Client: The target is preprotein translocase subunit SecB from a Clostridiales bacterium.

Target sequence: MFDFEKYFSLNQDLLLKQIDYKSIEVHDSPETAKLVCKDELEILKIDEEKIDLIFTRKLNFEPKCLYELTISFGFSLVFNQNNKLEVDWNKIDFVKELKDDQNVVLGNIISRVSLLISEITSCNGFIPIITPPSFMS

Starting minibinder: NKNKNKGTNEWSILVVKKDDDDDDDDGEEKYIVTIITRNDEGDERERTFIVPESELYYVYFYIQ

Modelled complex:
């Protein structure tokens, strides 16, 4: 497991990138629908000072009904320059290491996404959806 | 399809009300909950539970 706290400053600006709520109108409401949650973590940019990333969580129903909701947050991992030279960064799979990290880096971000989802999904008289504050497997 | 700049996870939940003919029912509604998880390596797990209405909130905490 990669030691993110040693090599990065984790106190970074969170930037809301996307909230997209779309109400779905159907002629025949299904008797049952499966709630689907898709998580994505992507590296946008790596330079000498930092790694920019985006986390996206999307909710939808199958068959298509009720609503679709997408929330994305951007964040940065800023290199701790004192320790940066200790690692051959070309050999690090950041996305894999972040997913394996048990939310040391991502926990605050995903918890905030979960909070926003619960608030938004409660707005139309629906039961609020409490999504996990972590990557689920 | 593995992109080392991108990682994904997916889960889904289907909740179906169980039939009313449960003779062992203490008067509380029961639900059949099916949970499917899928990672970006193609691993997929499906699990099914019978959950009383009062415990539906806890379903999210038992996903592994």
């Amino acid at each position: 497991m990669f030691d993110f706290e040693k090599y990065f400053s984790l106190n970074q600006d969170l930037l809301l990138k996307q909230i997209d709520y779309k109400s779905i109108e159907v002629h025949d409401s299904p008797e049952t629908a499966k709630l689907v949650c898709k998580d994505e973590l992507e590296i946008l940019k790596i330079d000498e000072e930092k790694i920019d990333l985006i986390f996206t969580r999307k909710l939808n129903f199958e068959p298509k009904c009720l609503y679709e909701l997408t929330i994305s947050f951007g964040f940065s991992l800023v290199f701790n320059q004192n320790n940066k030279l200790e690692v051959d960064w070309n050999k690090i799979d950041f996305v894999k290491e972040l997913k394996d990290d048990q939310n040391v880096v991502l926990g605050n971000i995903i918890s905030r996404v979960s909070l926003l989802i619960s608030e938004i999904t409660s707005c139309n008289g629906f039961i609020p959806i409490i999504t996990p504050p972590s990557f689920m497997s | 399809n593995k992109n080392k700049n991108k990682g994904t996870n997916e889960w889904s939940i289907l909740v179906v009300k169980k039939d009313d003919d449960d003779d062992d029912d203490d008067g509380e509604e029961k639900y059949i909950v099916t949970i499917i998880t899928r990672n970006d390596e193609g691993d997929e797990r499906e699990r099914t539970f019978i959950v009383p209405e009062s415990e539906l909130y806890y379903v999210y905490f038992y996903i592994q």

Consultant: All structures and binding effects here are computed predictions, presumably reasonable guesses, rather than measurements.

Client: Would alanine in place of the binder's Gly7, with leucine in place of Tyr60, hurt its grip on the target?

Consultant: Yes, it is predicted to weaken binding. Ala7, in the binder's first strand, keeps the backbone hydrogen bond to target Leu41 and adds packing against target Lys99 and Phe135. Leu60, in the second helix, rests on target Ile130, which tyrosine only grazes. Binder Thr8 loses its hydrogen bond to Lys99, but this trial cannot assign blame to either substitution.

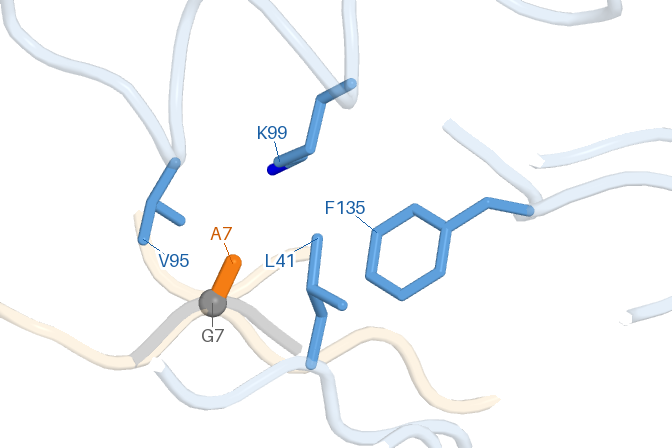
Alanine in place of Gly7 near target Leu41, Lys99 and Phe135, with the old residue gray, the new orange and the target's blue. Throughout, dashed lines are the polar contacts of just the one model drawn; only those that persist from model to model count as bonds in the text.

Client: Does tryptophan in place of Glu10, with phenylalanine in place of Tyr60, make a weaker binder?

Consultant: Yes, weaker in the prediction. Phe60 settles against target Leu35 and Ile130, but Trp10 keeps only target Lys38, whereas glutamate also touches Val36. Target Lys99 loses both its hydrogen bond with binder Thr8 and its salt bridge with binder Asp40, which may outweigh the new packing.

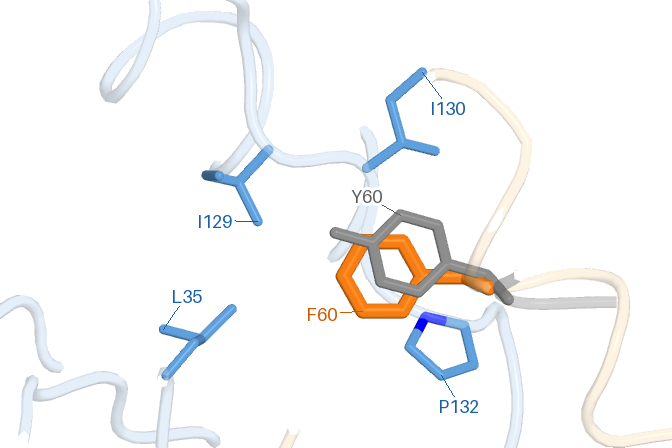
Phenylalanine in place of Tyr60, with target Leu35, Ile129, Ile130 and Pro132.

Client: What's the binding outcome of methionine in place of Gly7 and leucine in place of Asn9?

Consultant: A predicted reduction. Both keep their backbone hydrogen bonds, Met7 reaches target Val95 and Lys99, and Leu9 touches target Met136 as well as Phe135. Again Lys99 loses its links to binder Thr8 and Asp40, so the added hydrophobic contact may come at the expense of polar interactions.

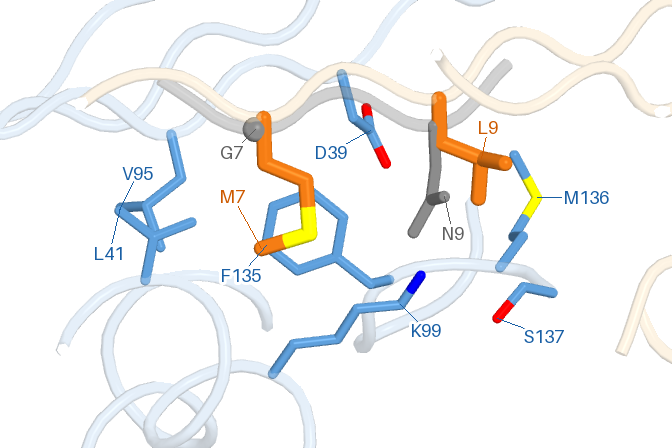
Methionine in place of Gly7 and leucine in place of Asn9, with target Val95, Lys99, Phe135 and Met136.

Client: Does leucine in place of Lys6, with methionine in place of Ile13, disrupt association with the target?

Consultant: Yes, predicted association is severely disrupted, and no reliable bound arrangement emerges. In the starting design, Lys6 lies against target Glu40 and Glu42, forming a salt bridge with Glu40, while Ile13 pairs its backbone with target Leu35. Removing a positive charge beside two acidic residues is a plausible cause, though Met13 could contribute.

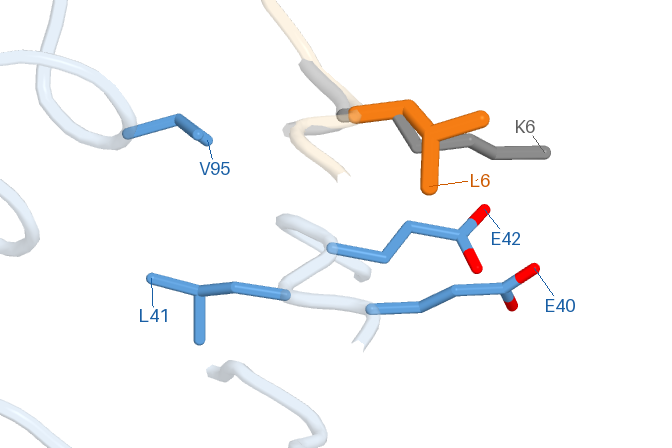
Leucine in place of Lys6, with target Glu40 and Glu42.

Client: Would threonine in place of Trp11, with alanine in place of Ile63, hurt the binder's grip?

Consultant: Yes, binding is expected to weaken. Trp11 spreads across target Leu35, Cys37, Thr131, Pro132 and Met136. Threonine retains only the backbone bond to Cys37 and contact with Met136, which Ala63 now scarcely reaches. Binder Tyr60 picks up target Cys37, Thr131 and Met136, apparently without making up for the two smaller side chains.

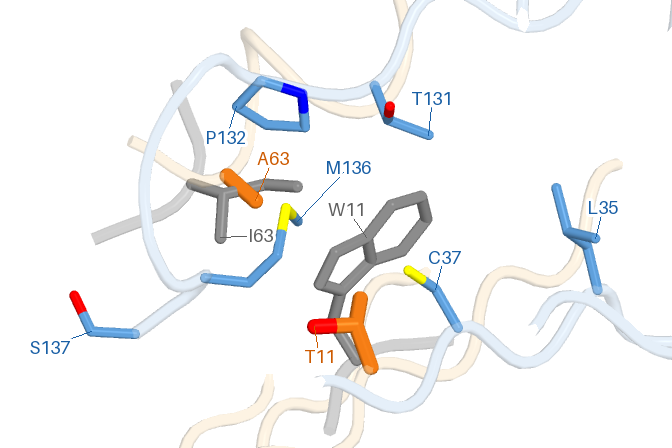
Threonine in place of Trp11 and alanine in place of Ile63, with target Leu35, Cys37, Thr131, Pro132 and Met136.

Client: Does threonine in place of Trp11 make a weaker binder when paired with leucine in place of Tyr60?

Consultant: No, a stronger one by prediction, and this becomes the working design. Thr11 keeps its backbone bond, and Leu60 meets target Thr131. Binder Tyr57 gains packing and a backbone hydrogen bond with target Ile130, while binder Arg47 bonds to the backbone of target Ser137. Each substitution also appears in a losing pair, so perhaps shrinking both lets the helix and adjoining loop sit closer to the target.

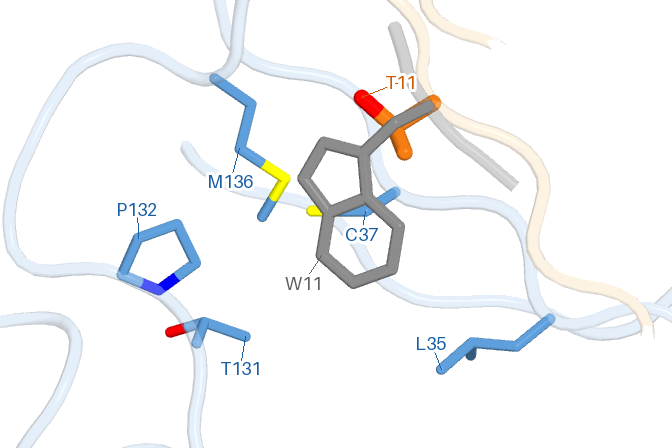
Threonine in place of Trp11, with target Leu35, Cys37, Thr131, Pro132 and Met136.

Client: What's the outcome of proline in place of Tyr57?

Consultant: An improvement in predicted binding, so it joins the working design. This loop residue keeps its backbone bond with target Ile130, but its packing shifts to target Ile127 and Pro128. Binder Leu60 also gains target Pro132. Proline's compact ring probably suits this hydrophobic patch and may steady the loop.

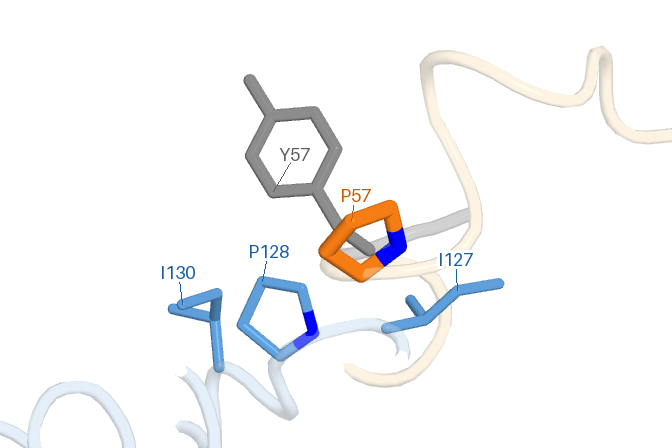
Proline in place of Tyr57, with target Ile127, Pro128 and Ile130.

Client: Does alanine in place of Lys4, with methionine in place of Pro57, disrupt association?

Consultant: Yes, modelled association suffers greatly. Position 4 only skims the target with either side chain. Met57 trades packing against target Ile127 for Ile130, and binder Arg45 and Arg47 both lose their hydrogen bonds to target Ser137. Losing proline's rigidity is a reasonable suspect, though it is not isolated here.

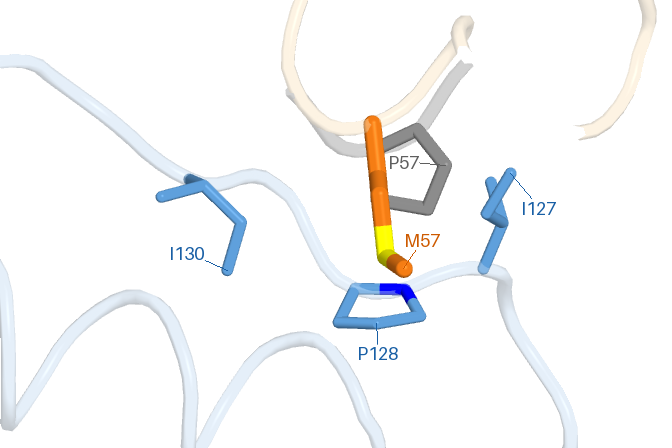
Methionine in place of Pro57, with target Ile127, Pro128 and Ile130.

Client: Would leucine in place of Glu10, with valine in place of Leu60, hurt the grip?

Consultant: Yes, predicted binding is much weaker, with no dependable placement of the binder. In the working design, Glu10 touches target Val36, and Leu60 nestles against target Thr131, Pro132 and Met136. Valine is shorter and less suited to a helix, so it might fail to fill that space, but either substitution could be responsible.

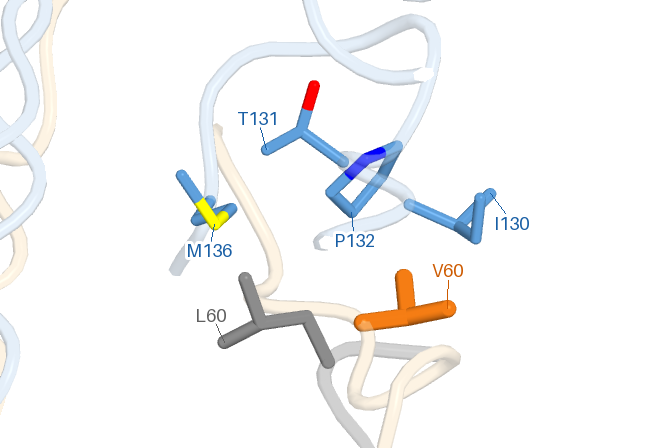
Valine in place of Leu60, overlaid on the working design's pose, with target Thr131, Pro132 and Met136.

Client: Does tyrosine in place of both Lys4 and Lys6 make a weaker binder?

Consultant: Yes, far weaker as computed. Position 4 stays peripheral. Tyr6 still lies against target Glu40 and Glu42, but a hydrogen bond replaces the salt bridge. Binder Arg45 loses target Ser137, and binder Glu10 sits near the like-charged target Glu62. Both trials removing Lys6 fare badly, suggesting its charge matters, although neither changes it alone.

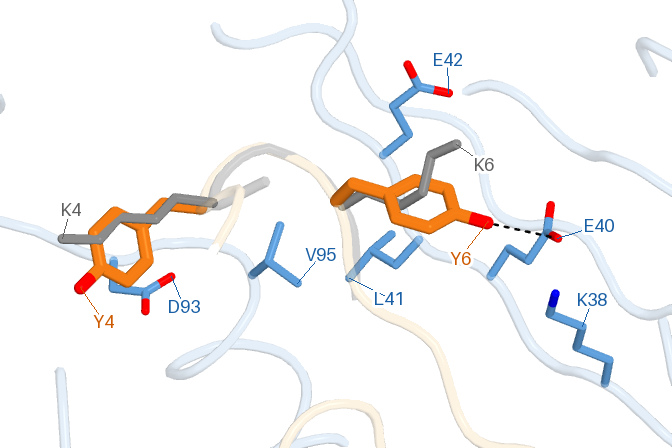
Tyrosine in place of Lys4 and Lys6, with target Glu40, Glu42, Asp93 and Val95.

Client: What's the binding outcome of glutamate in place of the binder's Asp40?

Consultant: A predicted reduction. The salt bridge from this loop position to target Lys99 survives the longer side chain. Binder Glu10 again comes near target Glu62, a possible repulsion, but the contacts at the substituted position do not explain the loss.

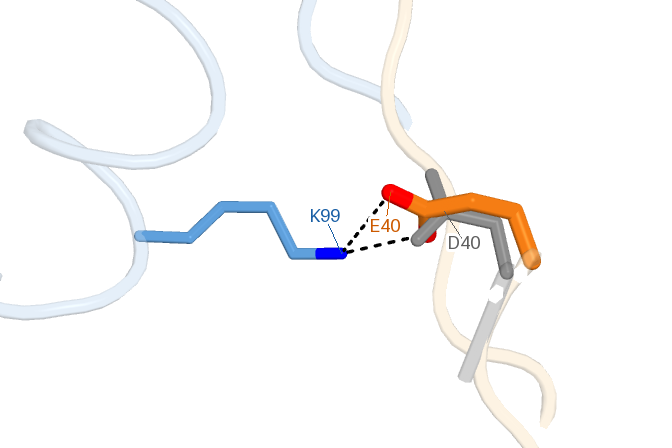
Glutamate in place of binder Asp40, with target Lys99.

Client: Does phenylalanine in place of both Gly7 and Pro57 disrupt association?

Consultant: Yes, the predicted disruption is large. Phe7 gains target Val95, Lys99 and Phe135, while Phe57 exchanges target Pro128 for packing against Ile130. Binder Asn9 loses a hydrogen bond to Lys99, and binder Leu60 and Phe61 lose target Met136 and Thr131, respectively. The bulky rings may prop apart surfaces that otherwise fit closely.

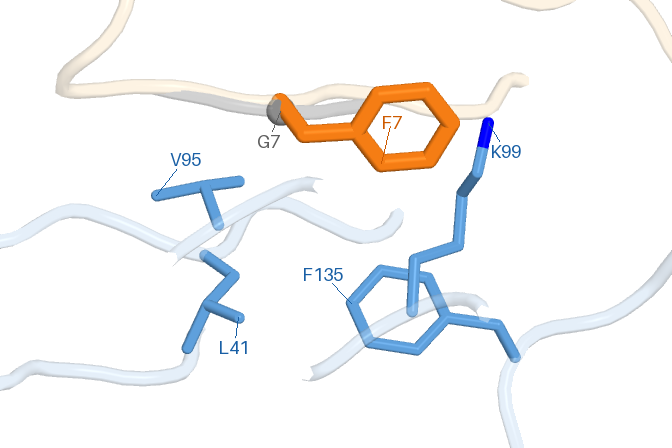
Phenylalanine in place of Gly7, with target Leu41, Val95, Lys99 and Phe135.

Client: Would aspartate in place of Gln64 hurt the grip?

Consultant: Yes, it is expected to weaken binding. The binder's terminal glutamine touches target Pro132 and hydrogen-bonds to target Ser134, whereas aspartate only brushes Ser134. Binder Thr11 also loses target Met136, and binder Arg47 loses target Ser137.

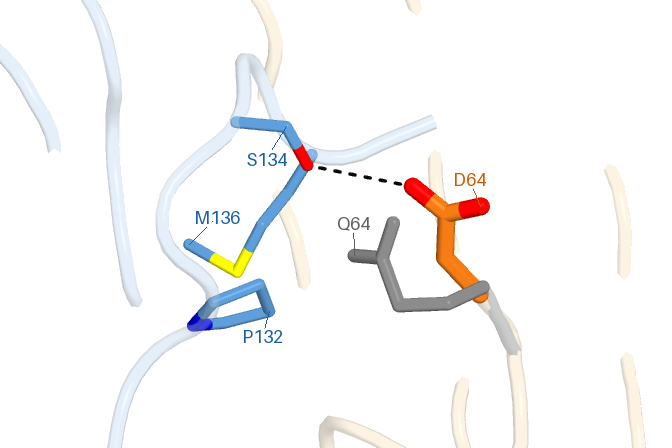
Aspartate in place of Gln64, with target Pro132, Ser134 and Met136.

Client: Does serine in place of Gln64 make a weaker binder?

Consultant: No, predicted binding is about unchanged, and the working design keeps glutamine. Serine also gives up the bond to target Ser134 and hardly reaches Pro132. Those contacts therefore look dispensable, and aspartate's penalty more likely reflects its negative charge or the accompanying losses elsewhere.

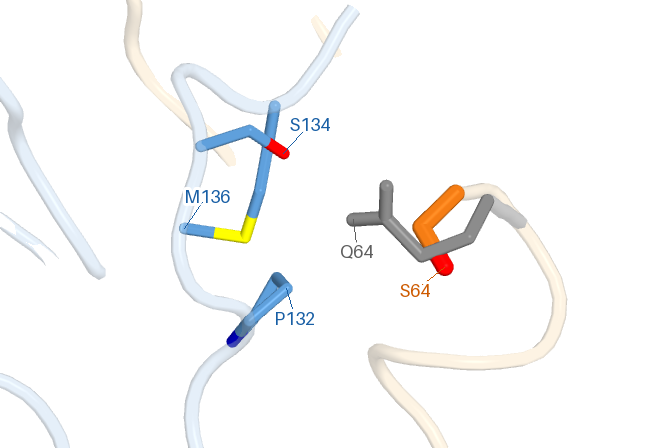
Serine in place of Gln64, with target Pro132, Ser134 and Met136.

Client: What's the outcome of histidine in place of Arg45?

Consultant: A reduction in modelled binding. From the binder's third strand, arginine hydrogen-bonds to the backbone of target Ser137. Histidine makes no lasting contact, and the links from binder Arg47 to Ser137 and binder Thr11 to target Met136 also disappear. Arginine's length probably helps it reach this end of the target.

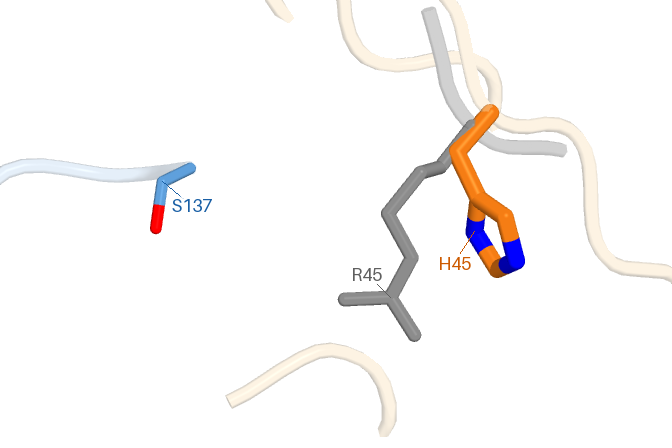
Histidine in place of Arg45, with target Ser137.

Client: Does alanine in place of Gly7, on its own, disrupt association?

Consultant: No, association is predicted to improve, and Ala7 enters the working design. It keeps the backbone bond to target Leu41 and rests against target Lys99. Binder Asn9 loses its hydrogen bond to Lys99 but takes over target Met136 from Thr11, while binder Leu14 replaces Ser12 against target Lys34. A methyl group may add packing and steady the strand without crowding. Its loss in the first trial then seems to reflect the different residues around it.

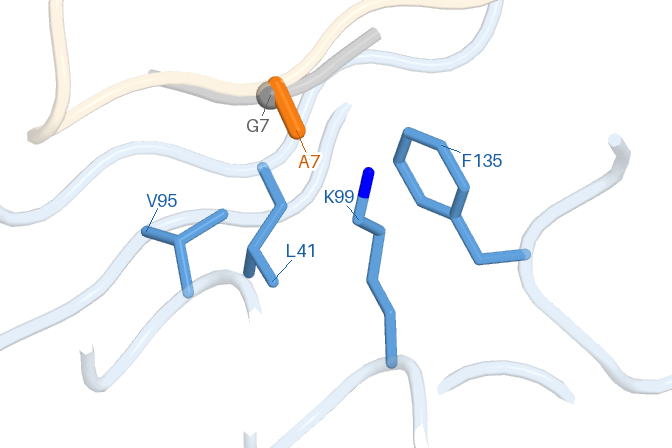
Alanine in place of Gly7, with target Leu41, Val95, Lys99 and Phe135.

Client: Would phenylalanine in place of Ala7, with alanine in place of Leu56, hurt the grip?

Consultant: Yes, predicted binding weakens sharply. Phe7 adds target Val95 and Phe135, but binder Asn9 loses Phe135 and Met136, and binder Glu10 loses target Lys38. Ala56 gives up a faint contact with target Ile127. The ring may displace its neighbours, though Leu56 could also matter to the binder's own fold.

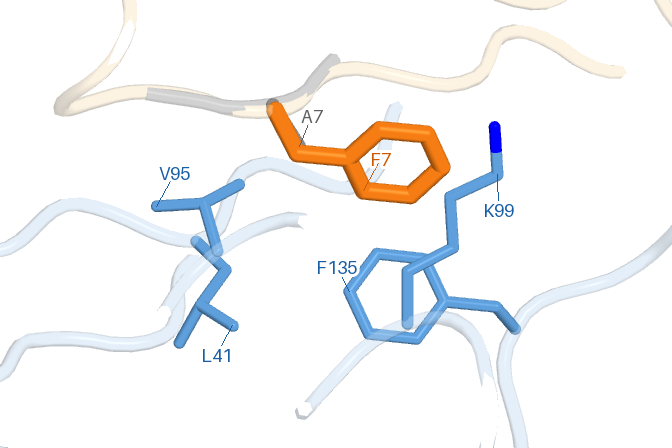
Phenylalanine in place of Ala7, with target Leu41, Val95, Lys99 and Phe135.

Client: Which design comes out best overall?

Consultant: The one carrying Ala7, Thr11, Pro57 and Leu60. It is predicted to bind far better than the starting design, with a confidently modelled interface.

Its sequence: NKNKNKATNETSILVVKKDDDDDDDDGEEKYIVTIITRNDEGDERERTFIVPESELPYVLFYIQ

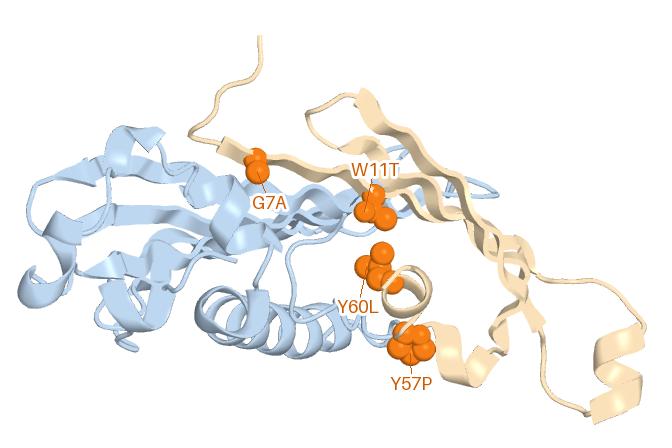
The whole final complex, with the target pale blue, the binder pale orange and side chains that differ from the start as orange spheres.

Client: What does this target want from a binder?

Consultant: The predictions favor two adjoining contact surfaces. In one, binder positions 5, 7, 9, 11 and 13 pair their backbones with the target strand running from Leu35 to Ile43. Here they favor a positive side chain at 6, beside target Glu40 and Glu42, and a small alanine at 7. Threonine at 11 is favored in combination with leucine at 60.

In the other, binder Pro57, Tyr58, Leu60 and Phe61 cover the largely hydrophobic target loop from Ile127 to Met136. The predictions favor rigid proline at 57 and leucine's reach at 60, and also favor retaining binder Arg45 and Asp40. Position 64 tolerates serine but fares worse with aspartate.

They argue against bulky side chains at 7 and against replacing Lys6 or Pro57, although those warnings come mostly from paired substitutions. Extra contact at one position often comes with losses at others, so a larger side chain needs to be judged across the whole interface.